Biochemist: The target is a bacterial BrnT family toxin: MAESVFFDEYAVQFYDEEHSSEEDRFIMLGMSNLSRMLIVCHCERAEGQLIRIISARKATKKESRFYPYGAL

The starting binder is a nanobody, numbered sequentially: QVQLQESGGGLVQAGGSLRLSCAASGRTSSIRSMGWYRQAPGKERELVATILSNGITKYADSVRGRFTIARDNAKNTVYLQMNSLNPEDTAVYYCNALSLYFDEDDAIDYWGQGTQVTVSS

Predicted starting complex, target first:
Amino acid sequence: MAESVFFDEYAVQFYDEEHSSEEDRFIMLGMSNLSRMLIVCHCERAEGQLIRIISARKATKKESRFYPYGAL
Amino acid sequence: QVQLQESGGGLVQAGGSLRLSCAASGRTSSIRSMGWYRQAPGKERELVATILSNGITKYADSVRGRFTIARDNAKNTVYLQMNSLNPEDTAVYYCNALSLYFDEDDAIDYWGQGTQVTVSS
Repeated sequence: MAESVFFDEYAVQFYDEEHSSEEDRFIMLGMSNLSRMLIVCHCERAEGQLIRIISARKATKKESRFYPYGAL
Repeated sequence: QVQLQESGGGLVQAGGSLRLSCAASGRTSSIRSMGWYRQAPGKERELVATILSNGITKYADSVRGRFTIARDNAKNTVYLQMNSLNPEDTAVYYCNALSLYFDEDDAIDYWGQGTQVTVSS
């Protein structure tokens, strides 16, 4: 499940300033509970109290380089 | 969209130090990591060090304790401080930036042209 990425202690979150306006937009890279590395794009409102997932997909091999656990 | 300009390479005796710099320009707000790779003749390009936009660093085992990566966010510049150099550190060092936009299909790699580091005994 894409939601399980939010519980990965090694997940990395990037703030996307160019696409943020009324809501803060973030890109999360992390491991799901099904052991798949995902890119999850989400919006936050009320300083993180309201989270809405916009999209989720498998991370590419290139994108796995963002993950701090495991060298590449 | 992103251009990388490396500097700081050269010839140094074993035990010496060098500092590499890489300045990024263009659409730098999309850069999520920057770092250094190196390639010696006849070998594959290998990771040396990376730093994420959130400050997390990663180092190859062979350089841990000798090399330090740092980022100056105001200048969009990363530095590689290389101490206690030995001849096996001789390689072309490439700056890398990895960018990612919201709701896009894939990250984009950007590479510098490379700067030669030569360590003599």

Structural biologist: All structures and outcomes here come from computation, not from measured affinities.

Biochemist: The first round is D106Q+D109Q, in the binder's CDR3. D106 hydrogen-bonds to target T60 near the like-charged E63, while D109 touches target K62 and salt-bridges R65. Does this qualify as a predicted improvement?

Structural biologist: It doesn't; predicted binding falls sharply, and no reliable complex emerges. Losing two negative charges beside a basic patch may be responsible.

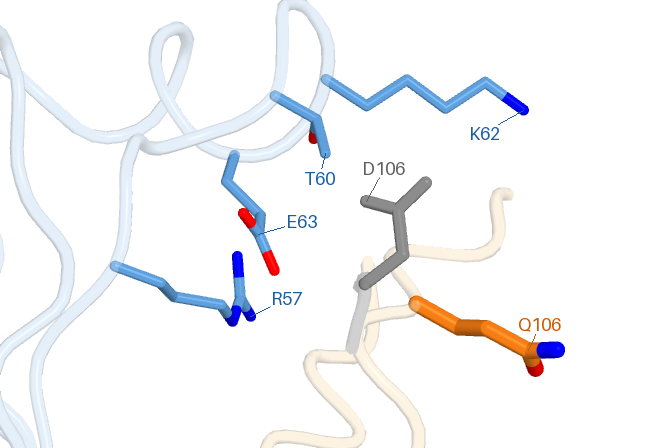
D106Q beside target T60, K62 and E63, with the old side chain gray, the new one orange and target residues blue. These views use one predicted model apiece and draw its polar contacts as dashes; some don't hold up in repeat predictions, and the text doesn't count them.

Biochemist: Next is R27N+L98E. R27 in CDR1 salt-bridges target E18, and L98 in CDR3 rests against target K62, R65 and F66. What is the expected outcome?

Structural biologist: Likely much impaired, with no dependable pose. Asparagine cannot form that salt bridge, and glutamate may suit an aromatic neighbor poorly.

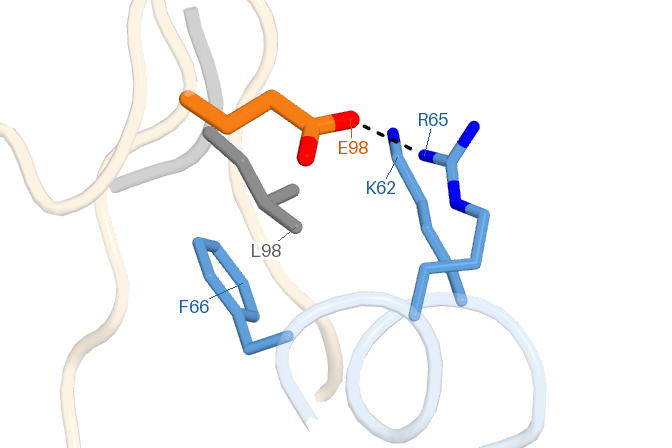
L98E beside target K62, R65 and F66.

Biochemist: L98M+D109G changes both CDR3 residues facing target K62 and R65. Tighter or looser?

Structural biologist: Far looser, as modelled, and the placement is uncertain. Methionine stays hydrophobic, but glycine gives up the salt bridge and may loosen the loop.

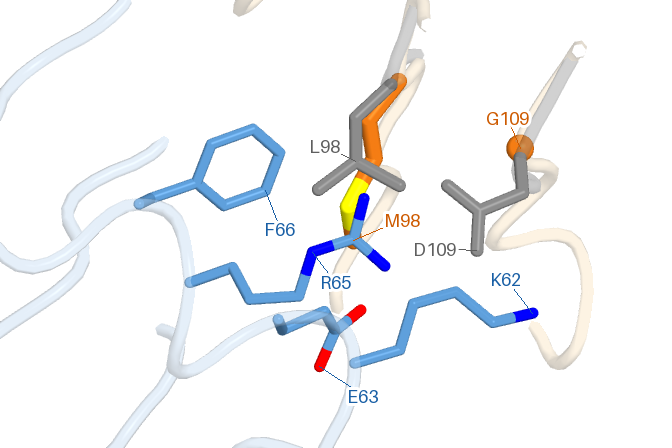
L98M+D109G laid onto the earlier pose, near target K62, R65 and F66.

Biochemist: In L52F+L98Y+D106N, both leucines touch target F66, CDR2's L52 also meets target V12, and D106 bonds to target T60. Should this bind worse?

Structural biologist: Yes, it is predicted to be much worse, with no settled arrangement. Two added rings might crowd the space around target F66.

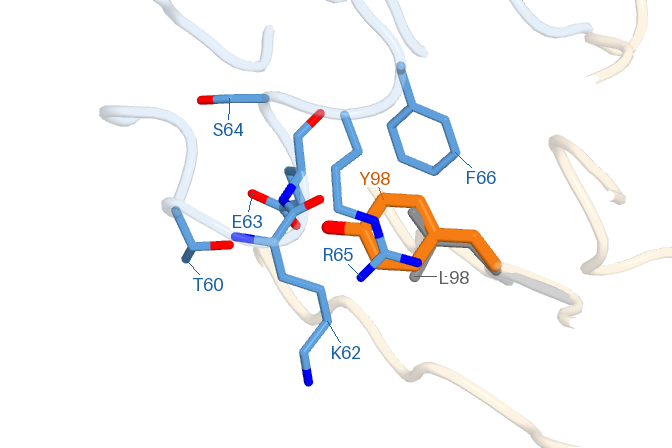
L98Y laid onto the earlier pose, near target K62, R65 and F66.

Biochemist: Is L98F+D109F likely to hurt? It replaces the leucine against target F66 and the aspartate paired with target R65.

Structural biologist: Yes, it likely hurts badly, and the docking is unreliable. Added bulk or lost charge could each be the cause.

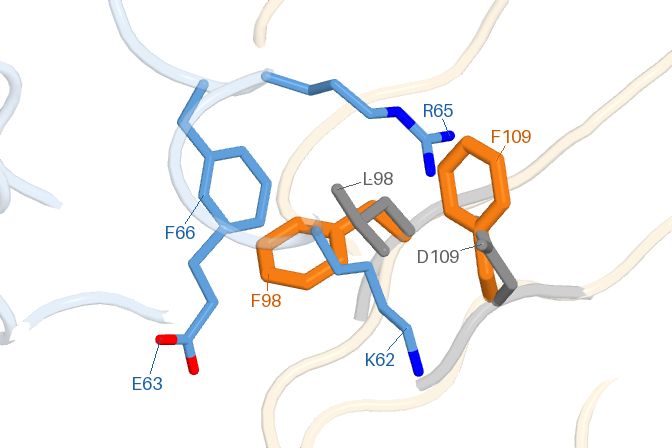
L98F+D109F laid onto the earlier pose, near target K62, R65 and F66.

Biochemist: Now R32Y+Y101S. R32 in CDR1 lies against target F14 and F66, bonds to the Y15 backbone and salt-bridges D16. Y101 in CDR3 touches target H19. Does this count as a gain?

Structural biologist: No, predicted binding goes down. The pose shifts, with Y32 against target V12, F14 and L29, and S101 making a backbone hydrogen bond with target R57. These apparently fail to repay the lost polar links, including binder Y37's bond to target R65.

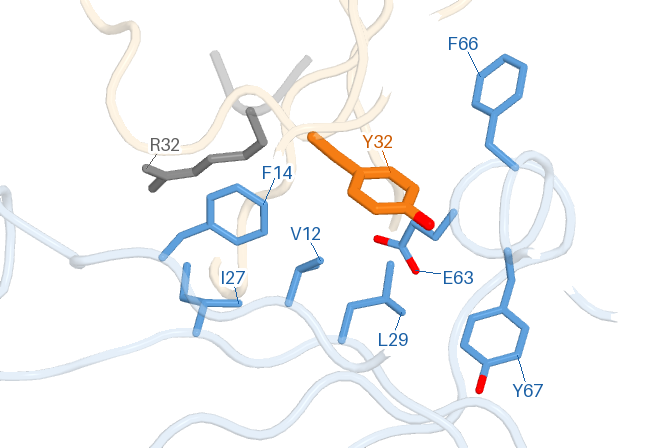
R32Y among target V12, F14, L29 and F66.

Biochemist: What do you expect from R27V+L52F, at the salt bridge to target E18 and the contact with target V12 and F66?

Structural biologist: Likely severely impaired, without a trustworthy pose. Valine cannot pair with a charge, and phenylalanine may be too large, though neither is tested alone.

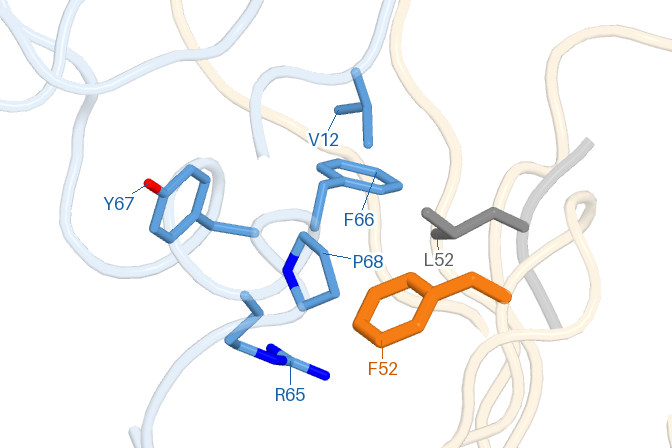
L52F beside target V12, F66 and P68.

Biochemist: In R32M+F102I, R32 spans target F14 and D16. F102, in CDR3, nestles among target D16, H19, R25, F26, I27, C41 and I54, with a backbone bond to D16. Tighter or looser?

Structural biologist: Looser, by prediction. M32 keeps target F14 and F66 but loses the polar links, and I102 reaches only target C41. Neighboring CDR3 bonds to target S55 and R57 also go, suggesting that the ring anchors the loop.

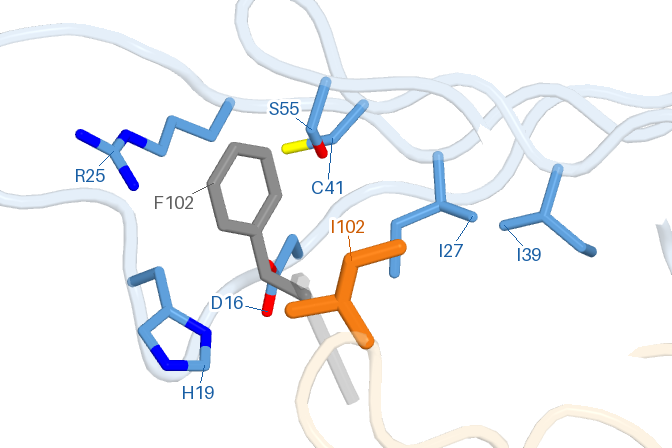
F102I among target D16, R25, I27 and C41.

Biochemist: R32H+Y101S revisits the arginine paired with target D16 and the tyrosine on target H19. Should it bind worse?

Structural biologist: Yes, worse in the prediction. H32 retains target F14 and F66 without the polar links, and S101 only grazes target I27. Binder F102 also loses target D16 and H19, so that stretch of CDR3 probably sits less securely.

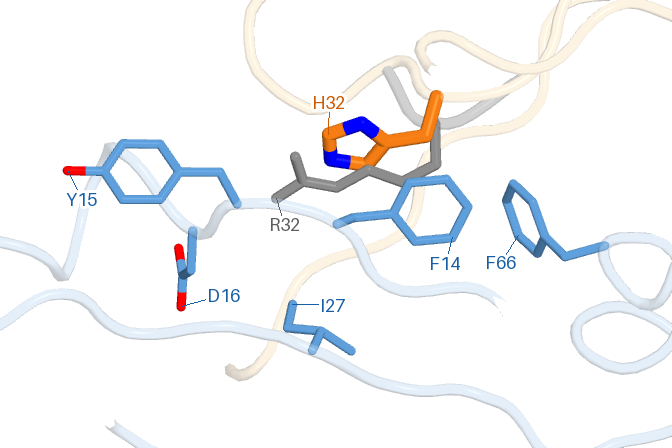
R32H beside target F14, Y15, D16 and F66.

Biochemist: Would S29Y+R32A+I108V hurt? S29 in CDR1 hydrogen-bonds to target E18, R32 pairs with target D16, and I108 in CDR3 brushes target K62.

Structural biologist: Yes, likely a great deal; no convincing complex forms. Disturbing two CDR1 links to the target's acidic loop is a plausible reason.

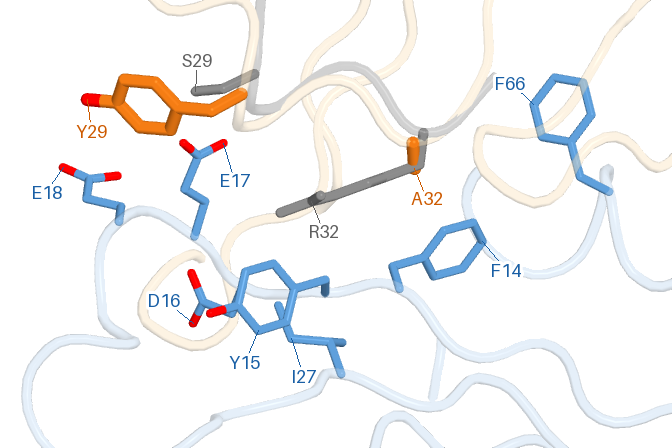
R32A+S29Y near target F14, D16 and E18.

Biochemist: Next is S33A+M34N+L52I. In CDR1, S33 touches target F66 and M34 has no stable contact, while L52 meets target V12 and F66. Does this qualify as an improvement?

Structural biologist: It qualifies; predicted binding goes up, making this the best design so far. A33 keeps target F66, N34 has no stable partner, and I52 adds target F14. Binder I56 and F102 gain target P68 and H42, respectively. A snugger hydrophobic fit may explain it, but the three edits share the credit.

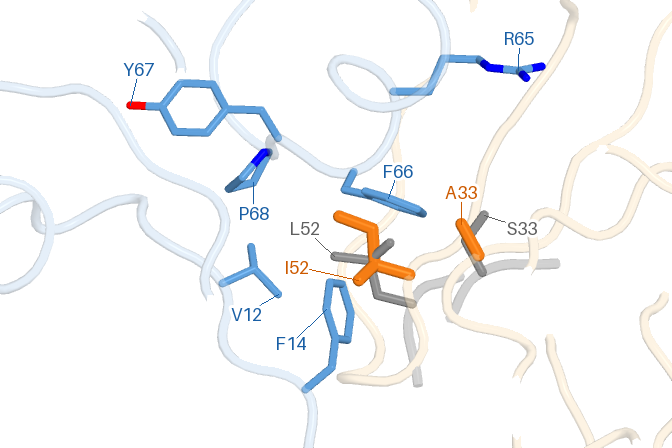
L52I+S33A beside target V12, F14 and F66.

Biochemist: On that design, what is expected of I52V+L100N? I52 touches target V12, F14 and F66, and CDR3's L100 touches target I27 and F66.

Structural biologist: Likely impaired. V52 loses target V12, and N100 trades target I27 for a hydrogen bond to E63. Binder R32's salt bridge also breaks. This patch seems to prefer fuller nonpolar cover.

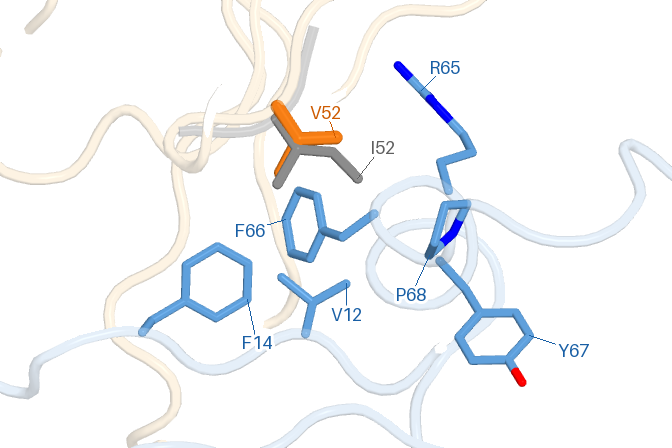
I52V beside target V12, F14 and F66.

Biochemist: Then Y101N+D109E. Y101 now bonds to target E18 and touches H19, and D109 still engages target K62 and R65. Tighter or looser?

Structural biologist: Tighter, as computed, so both edits join the best design so far. N101 keeps only target H19, and E109 preserves both contacts, including the salt bridge. Glutamate's longer reach may help, but the contacts don't clearly explain the gain.

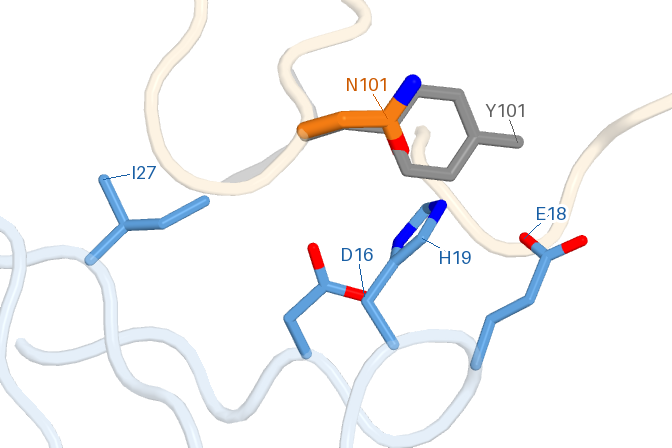
Y101N beside target D16, E18 and H19.

Biochemist: In N101S+D105Y, N101 touches target H19 and CDR3's D105 makes a backbone bond with target R57. Should this bind worse?

Structural biologist: No, the prediction is about the same, so neither edit is kept. S101 skims target D16, H19 and I27. Y105 retains the bond, presumably because it needs no particular side chain.

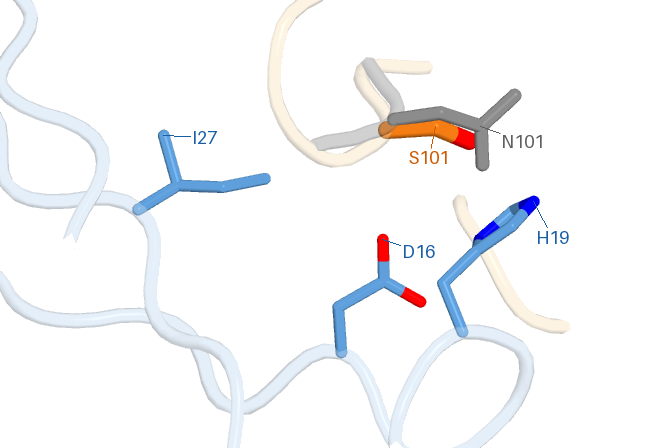
N101S near target D16, H19 and I27.

Biochemist: Is D103E+E109H likely to hurt? In CDR3, D103 hydrogen-bonds to target S55, and E109 salt-bridges target R65.

Structural biologist: Yes, likely severely, leaving the pose unresolved. Glutamate may overshoot the serine, and histidine offers arginine no negative charge.

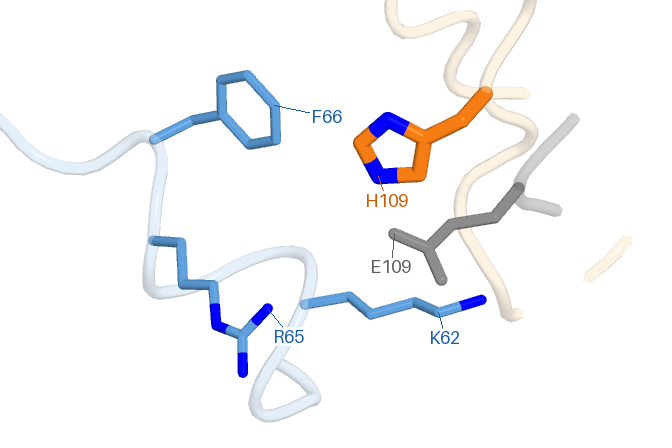
E109H near target K62, R65 and F66.

Biochemist: Now R32F+L98A+D105A. R32 holds target F14 and D16, L98 meets target K62, E63 and F66, and D105 has its backbone bond with target R57. Is this a gain?

Structural biologist: No, predicted binding drops steeply, with no credible placement. Since position 105 tolerates tyrosine, I suspect the lost arginine and shortened leucine more.

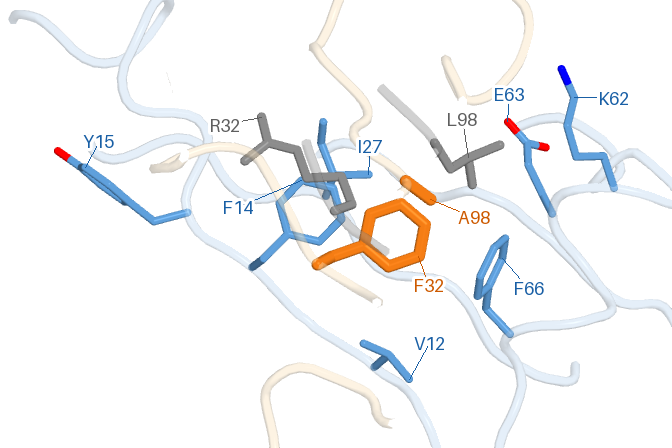
R32F+L98A near target F14, K62 and F66.

Biochemist: What do you expect of N54V+D105G+E109P? N54 in CDR2 grazes target V12, D105 bonds to target R57, and E109 pairs with target R65.

Structural biologist: Likely greatly impaired, and no pose is well supported. Glycine and proline could reshape CDR3, and the acid at 109 is gone.

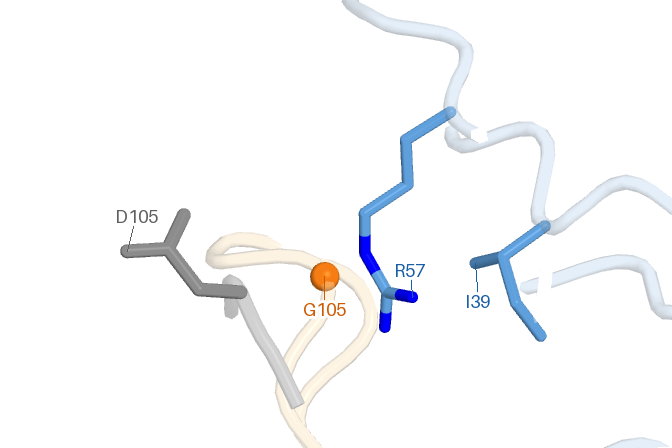
D105G laid onto the earlier pose, near target I39 and R57.

Biochemist: In Y59G+N96D, CDR2's Y59 brushes target L72. N96 in CDR3, originally bonded to target R65, now just skims F66. Tighter or looser?

Structural biologist: Predicted tighter, and both edits are kept. G59 remains marginal, while D96 salt-bridges target R65, which also gains hydrogen bonds from binder N34 and T50. That network probably outweighs binder R32's lost salt bridge, although N96D is not tested alone.

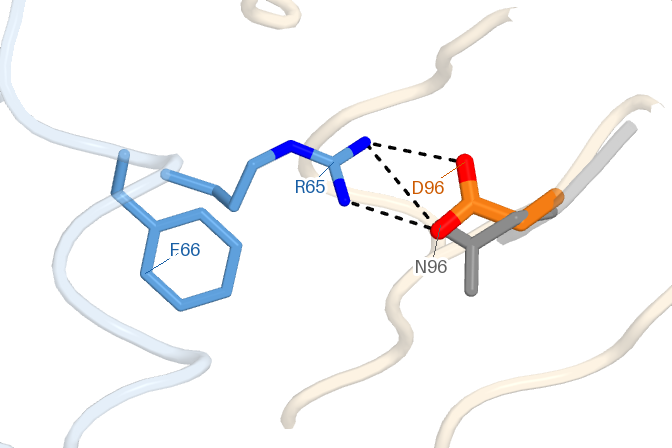
N96D beside target R65 and F66.

Biochemist: Which design is best overall?

Structural biologist: That one, carrying S33A+M34N+L52I+Y59G+N96D+Y101N+D109E. It has a confidently modelled interface and is predicted to bind far better than the start: QVQLQESGGGLVQAGGSLRLSCAASGRTSSIRANGWYRQAPGKERELVATIISNGITKGADSVRGRFTIARDNAKNTVYLQMNSLNPEDTAVYYCDALSLNFDEDDAIEYWGQGTQVTVSS

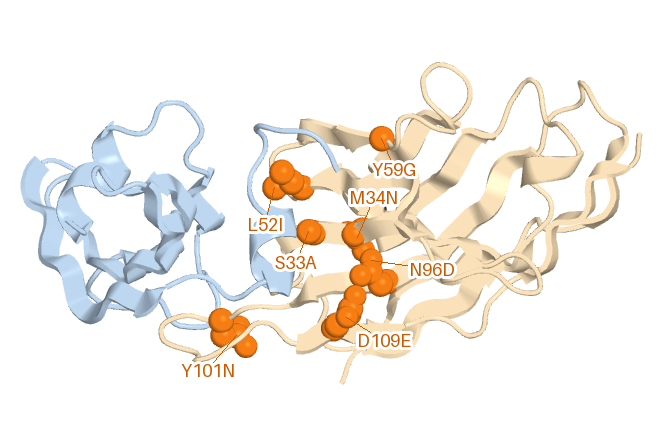
The final complex, with the target pale blue, the binder pale orange and side chains that differ from the start as orange spheres.

Biochemist: What does this target want from a binder?

Structural biologist: The predictions favor moderately sized nonpolar side chains around target F14, I27 and F66, supplied by binder A33, I52, L98 and L100. They favor an aromatic ring at binder 102, among target R25, F26, C41 and I54, with the following CDR3 residues bonding to target S55, R57 and T60.

They also favor complementary charges: binder R27 and R32 toward the target's acidic loop, D96 at target R65, and D106 at target K62. An acid at binder 109 appears in every improved design, though its salt bridge is absent from the final model. Binder positions 101 and 105 look more forgiving.

The changes to avoid are replacing binder R32 or L98, shrinking F102, putting phenylalanine at 52 and removing the acid at 109. Each comes with poorer predicted binding, but always alongside other edits, so individual blame remains an inference.